# The interface between a minibinder and Nostoc PhaE

The surface covered by the binder was a largely helical stretch of PhaE, a subunit of the poly(3-hydroxyalkanoate) polymerase of Nostoc. Aromatic, aliphatic and polar side chains lay along its helices, and a short loop completed the site.

The target sequence was: MGTQQNTCEISQLLKTFDALIQLSQASFDYQLVLADIWIKAFSELTRELASYEAKGETIDNWRQFLEVWSNIFDREFAQKFRSGDAQAIQGKFLKVGMRYWLEQQQLLEGVRKKLEVPICNQVDENKV

The starting binder, 64 residues with two helices joined by a loop, was: MDEKRRKKALSAQSAMAKVMSILLKAASEGDGKITSSEIREILSALKEAERELKEVLEFEEFEE

The two are predicted to dock like this:
């Protein structure tokens, strides 16, 4: 069994590490939502460009191409985020991101308090 | 488990970056026009990226 101060430090480190793991997982889940949007947008864009190729047409203005792309993506994004599941994944990503920031600040505050009398139990690390 | 999913997600991100790189090159090198040859290159890149992204989603489907 470690000292009370060591136990307090380990507990805060574990909380911060846990928050980082959950953030990584929530970020991955959010990226999967974006990947689904990209797949559908790519499929629609492919259909539009295949029409141009079949007619032997060129795209005379690259900004017109980007506008077509942007409209497709906006439509697919809006349709995906009508889903409560997608909204929940986005919300969880934001929530765990704020939790990670908070845990990191508490870890840093614990380091600052080592220059003062620790509040997490009054038994200092026995320096024997 | 998380390592396998992370590797698949990185592969999907790489495919998306490849598509964006091709689009940026087409926009920056021309005089604002996209030729039929460039359209064919973009179509090939989109199909490749779609295939890689579907692998990521199919892996997640097996986890569920």
């Amino acid at each position: 069994m470690g000292t009370q101060q060591n136990t307090c430090e380990i507990s805060q480190l574990l909380k911060t590490f846990d928050a980082l793991i959950q953030l990584s997982q929530a970020s991955f889940d959010y990226q999967l939502v974006l990947a689904d949007i990209w797949i559908k947008a790519f499929s629609e864009l492919t259909r539009e460009l295949a029409s141009y190729e079949a007619k032997g047409e060129t795209i005379d203005n690259w900004r017109q191409f980007l506008e077509v792309w942007s409209n497709i993506f906006d439509r697919e994004f809006a349709q995906k985020f009508r889903s409560g599941d997608a909204q929940a994944i986005q919300g969880k990503f934001l929530k765990v991101g704020m939790r990670y920031w908070l845990e990191q600040q508490q870890l840093l505050e614990g380091v600052r308090k080592k220059l003062e009398v620790p509040i997490c139990n009054q038994v200092d690390e026995n320096k024997v | 488990m998380d390592e396998k999913r992370r590797k698949k997600a990185l592969s999907a991100q790489s495919a998306m970056a490849k598509v964006m790189s091709i689009l940026l090159k087409a926009a920056s090198e021309g005089d604002g026009k996209i030729t039929s040859s460039e359209i064919r290159e973009i179509l090939s890149a989109l199909k490749e990226a779609e295939r890689e992204l579907k692998e990521v989603l199919e892996f997640e489907e097996f986890e569920e």

All structures and binding outcomes here came from computation, not measurement. Each design was made from the running best, initially the starting binder, and compared with it.

## The loop and the first helix

The first design placed I34Q in the binder's loop. The starting binder could not be reliably positioned on the target, so I34 had no assignable partners. Relative to the running best, I34Q was predicted to bind worse, and it was discarded. Its position was also uncertain, leaving no contacts to explain the decline.

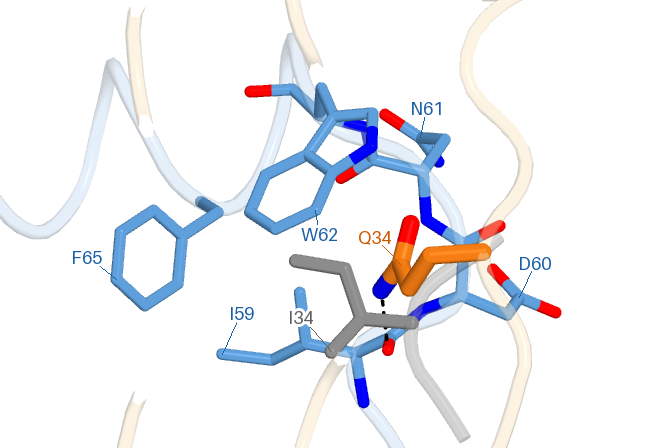
I34Q near target I59, D60, N61, W62 and F65, with the old side chain in gray, the new one in orange and target residues in blue. These views use one predicted model apiece and draw its polar contacts as dashes; the description keeps to bonds found in a majority of the models.

Q13H altered a first-helix residue whose partners were likewise unknown. The computed verdict on binding was neutral. The binder still lacked a dependable placement, and glutamine was retained.

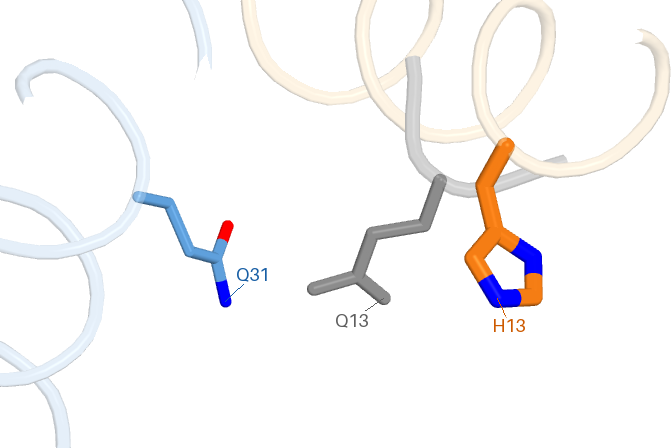
Q13H beside target Q31.

A9L enlarged a small side chain on the same helix, again without known contacts. Predicted affinity went up, and the variant became the running best. The complex now had a credible arrangement, with L9 against target F28 and Q31. Leucine probably reached nonpolar surface that alanine was too short to cover.

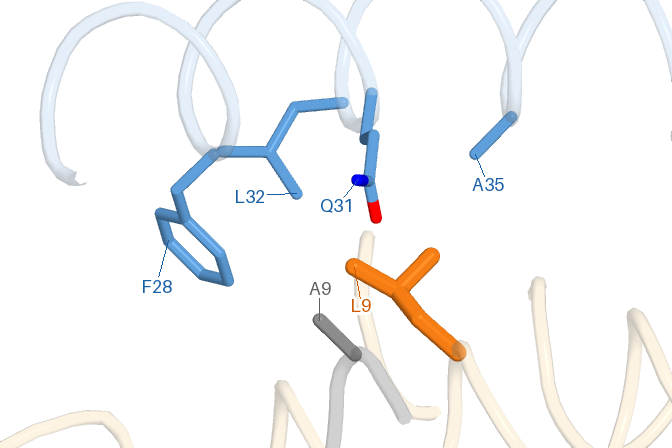
A9L among target F28, Q31, L32 and A35.

## Around the target's loop and central helix

K33W+E50D changed the binder's loop, where K33 lay against target D60, and its second helix, where E50 grazed target I39, F42 and S43. This design was expected to bind much more loosely and was dropped. The binder could no longer be placed reliably. Losing a positive charge near D60 or shortening residue 50 could each have contributed.

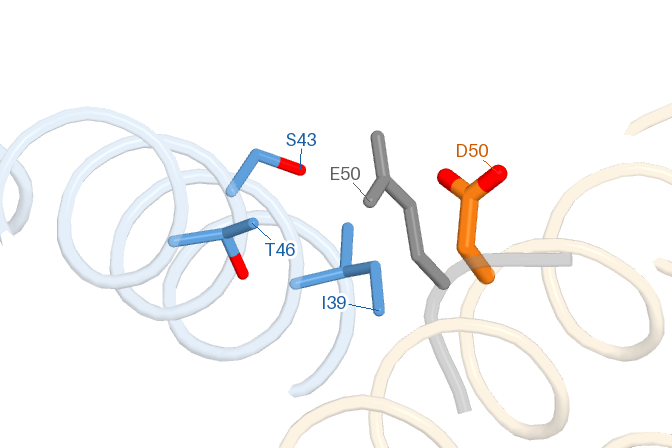
E50D near target I39, S43 and T46.

I39N replaced a second-helix isoleucine that rested on target I59. Compared with the running best, it probably bound far worse, and it was rejected. No trustworthy arrangement remained, suggesting that a small amide could not replace the fit between the isoleucines.

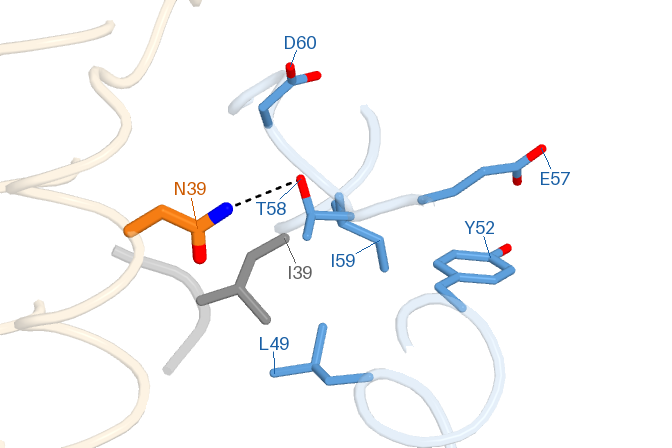
Binder I39N among target L49, Y52, E57, T58, I59 and D60.

S36A removed a second-helix hydroxyl that hydrogen-bonded to the backbone of target E57. The predicted effect on binding was neutral, and serine stayed. A36 only brushed target E57 and T58, while binder V19 and L23 lost touch with target W69. The hydrogen bond appeared dispensable, perhaps because water could satisfy the same groups.

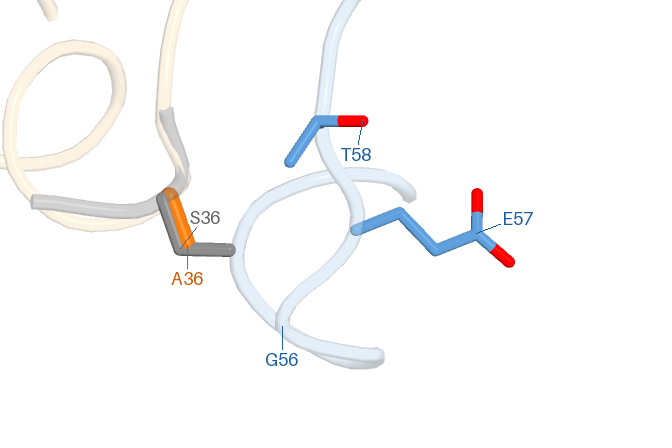
S36A beside target G56, E57 and T58.

K33R+L57W changed the lysine against target D60 and a second-helix leucine against target A35, D36 and I39. Predicted affinity stayed about the same, and the pair was not adopted. R33 remained beside D60, and W57 added target L32 to the leucine's partners. Elsewhere, binder R5 gained a salt bridge to target D29 and contact with L32, and binder V19 met target F42. However, binder V19, M20 and L23 left target W69, so gains and losses may have cancelled.

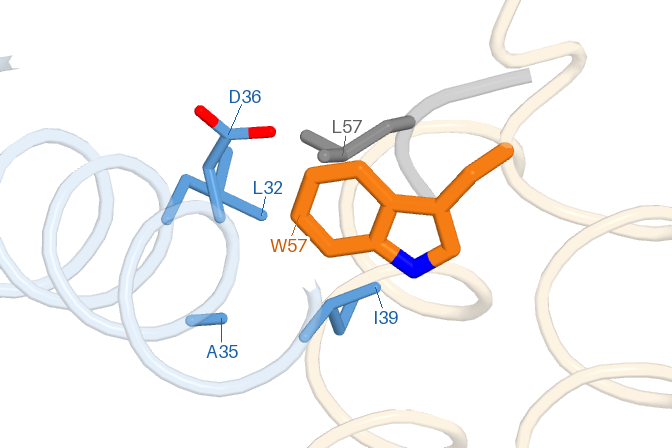
L57W against target L32, A35, D36 and I39.

L46K put a charge in the second helix where leucine had contacted target F42 and L45. The variant was modelled as binding much more loosely and was set aside. Its placement became uncertain, plausibly because burying lysine among nonpolar groups costs the charge its hydration.

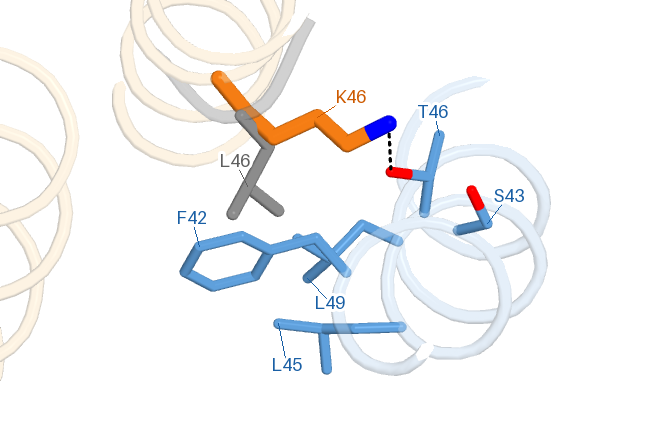
L46K among target F42, S43, L45, T46 and L49.

## The aromatic face and its flanks

M16I exchanged a first-helix methionine that touched target F42. Relative to the running best, it was predicted to bind far better, and it was carried forward. I16 contacted both W38 and F42 of the target. Binder M20 also gained target W38, V19 moved from target W69 to F42, and R5 reached target L32, although K54 lost target I39. The more rigid, branched side chain probably seated the helix better against the aromatic rings.

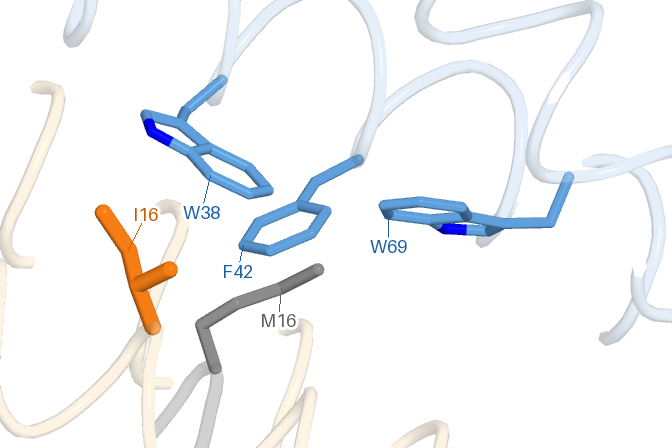
M16I near target W38, F42 and W69.

L43I reshaped a second-helix residue lying across target T46, L49, A50 and E53. The computed verdict was unfavorable, so leucine stayed. I43 kept only L49 and E53. New contacts appeared elsewhere, but others disappeared, including that of binder M20 with target W38. Branching nearer the backbone seemed less suited to spanning this patch.

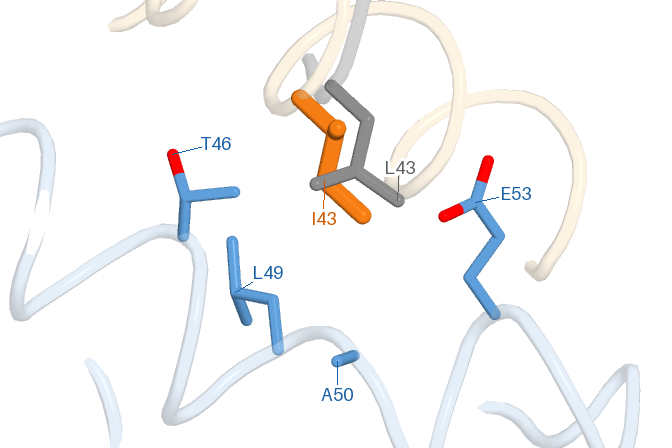
L43I against target T46, L49, A50 and E53.

R5F+I16R altered the first helix, where R5 touched target F28 and L32, and I16 touched target W38 and F42. Predicted affinity fell sharply, and the pair was discarded. F5 kept the arginine's partners, but R16 lost W38. Binder R6 and L9 also left target F28, and Q13 lost its hydrogen bond to target Q31. A charge in the aromatic patch was a plausible cause, though neither substitution was tested alone.

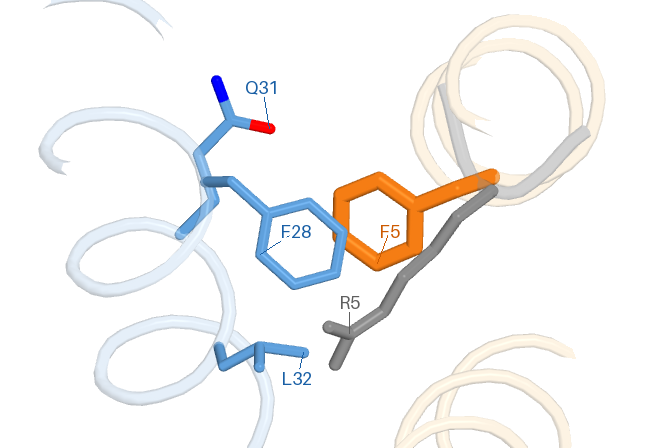
R5F near target F28, Q31 and L32, with the old binder laid onto the new pose.

K33R+E50R changed the lysine against target D60 and a glutamate that now touched target F42 and hydrogen-bonded to T46 and the backbone of S43. This design was expected to bind more tightly and became the running best. R33 formed a salt bridge with D60, while R50 stayed against F42 and hydrogen-bonded to S43. Binder M1 gained target F28, and L43 lost target A50. Arginine may have suited both sites by combining reach with hydrogen-bond donors. K33R had earlier belonged to a neutral pair, but on a different background, so credit could not be divided.

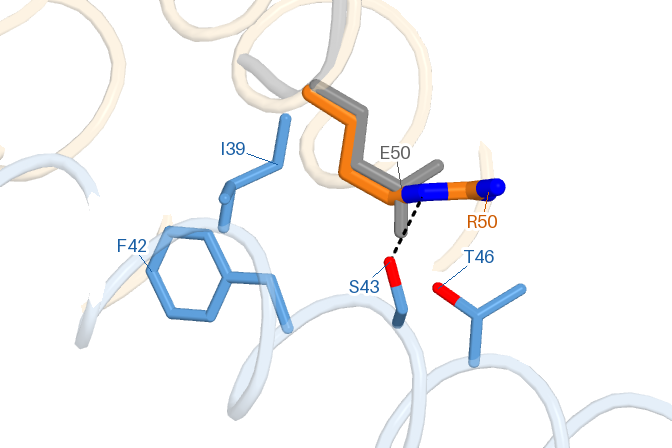
E50R near target I39, F42, S43 and T46.

## The loop-to-loop junction

I34M changed a loop residue that lay against target W62 and F65 and shared a backbone hydrogen bond with target I59. Against the running best, it probably bound far worse, and it was rejected. M34 kept F65 but lost W62, and its backbone bond moved to D60. Binder S36 lost its bond to target G56, and V19 and M20 lost target F42 and W69, respectively. Since glutamine had also fared poorly, isoleucine's compact, branched shape may have been what kept the loops aligned.

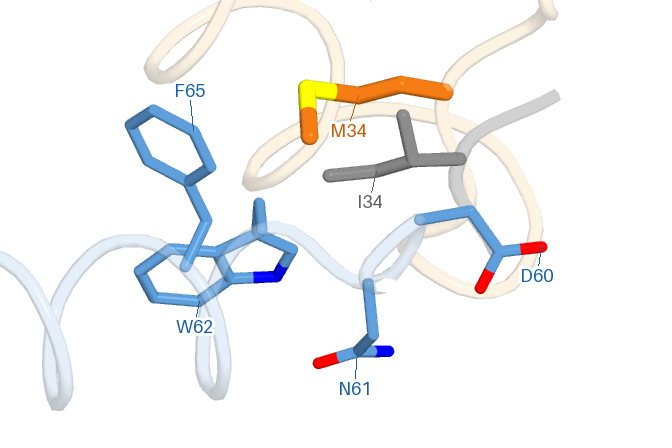
I34M near target D60, N61, W62 and F65, with the old binder laid onto the new pose.

I39L altered the binder isoleucine now touching target E53 and I59. The predicted effect on binding was strongly unfavorable, and isoleucine was retained. L39 left I59 and lay against target L49, Y52 and E53, while binder S36 lost its bonds to the backbone of target G56 and E57. Together with I39N, this suggested that the site needed isoleucine's shape, and that hydrophobicity alone was insufficient.

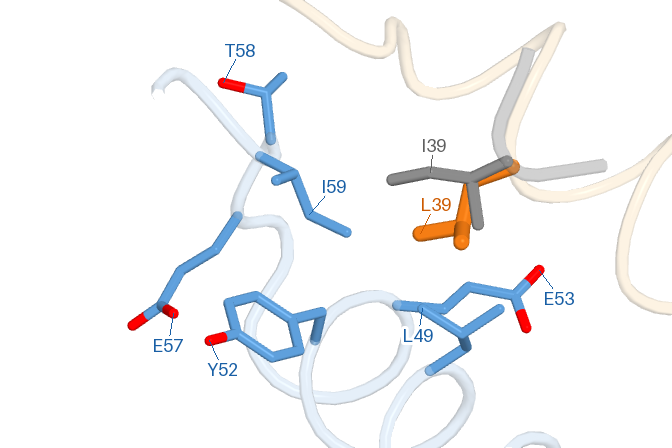
Binder I39L among target L49, Y52, E53, E57, T58 and I59.

## Near the target's W69 and W62

L23N replaced a first-helix leucine that made only glancing contact with target L45 and F65. Predicted affinity dropped steeply, and the design was not kept. N23 lay against F65, and binder V19 gained target W69, so the contacts did not explain the loss. Burial of an amide or weakening of the binder's own fold may have been responsible.

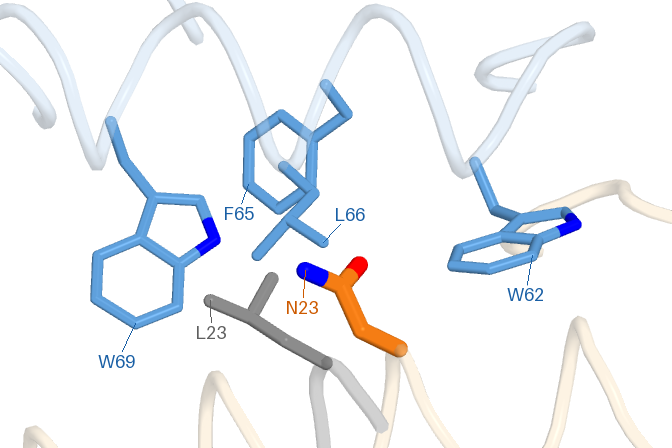
L23N near target W62, F65, L66 and W69, with the old binder laid onto the new pose.

M20P replaced a first-helix methionine resting on target W38 and W69. The variant was modelled as binding much more loosely and was dropped. P20 made no consistent target contact, and binder M1, V19 and L46 each lost a partner. Proline lacks methionine's reach and cannot donate a helical backbone hydrogen bond, so it probably disturbed both packing and helix.

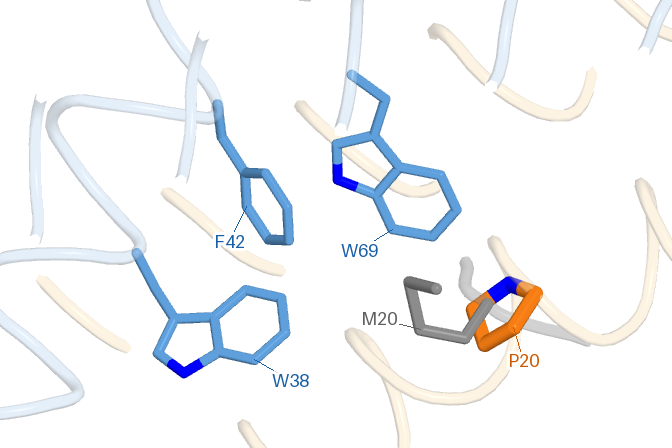
M20P near target W38, F42 and W69.

Q13K+I34M changed the glutamine hydrogen-bonded to target Q31 and the isoleucine engaging target I59, W62 and F65. Relative to the running best, the pair probably bound far worse, and it was discarded. K13 preserved the bond to Q31, whereas M34 again shifted to D60, this time losing both aromatic partners. I34M alone had caused a large predicted loss, so it was probably sufficient here.

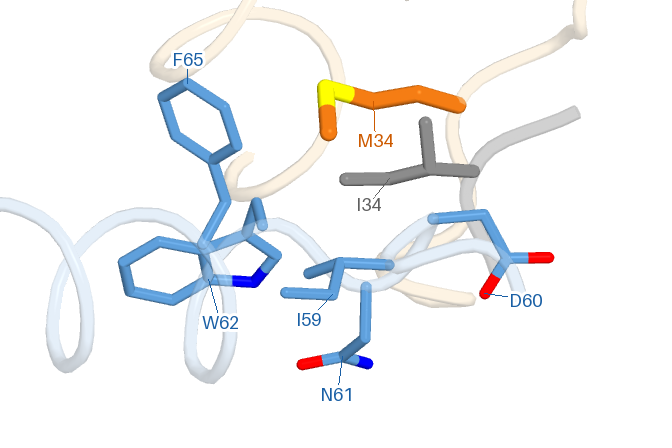
I34M near target I59, D60, N61, W62 and F65, with the old binder laid onto the new pose.

## What the target wants from a binder

The best design overall, A9L+M16I+K33R+E50R, had a confidently modelled interface and was predicted to bind far better than the starting binder.

Its sequence was: MDEKRRKKLLSAQSAIAKVMSILLKAASEGDGRITSSEIREILSALKEARRELKEVLEFEEFEE

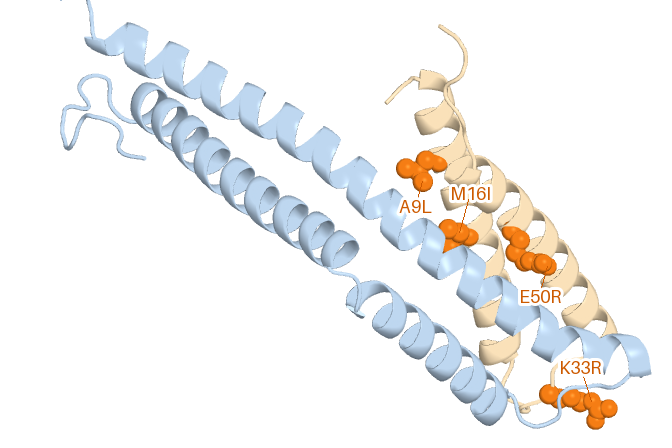
The final complex, with the target in pale blue, the binder in pale orange and side chains that differ from the start as orange spheres.

The predictions favored well-fitted nonpolar side chains along both binder helices. On the first, these were L9 against target F28 and Q31, I16 against W38 and F42, and M20 against W38 and W69, with leucine also preferred at position 23. On the second, L43 and L46 covered the target helix from F42 to E53, while L53 and L57, though less tested, lay around target A35 and I39.

At the target's loop, the predictions favored isoleucine at binder positions 34 and 39, the former pairing its backbone with target I59 and the latter resting on it. Arginines at binder positions 33 and 50 were favored as a pair, facing target D60 and S43. The hydroxyl of binder S36 appeared optional.

The predictions argued against polar or charged replacements at binder positions 23, 34, 39, 46 and probably 16, and against proline at 20. They also disfavored the seemingly conservative I34M, I39L and L43I, indicating that this surface selected for side-chain shape as well as hydrophobicity.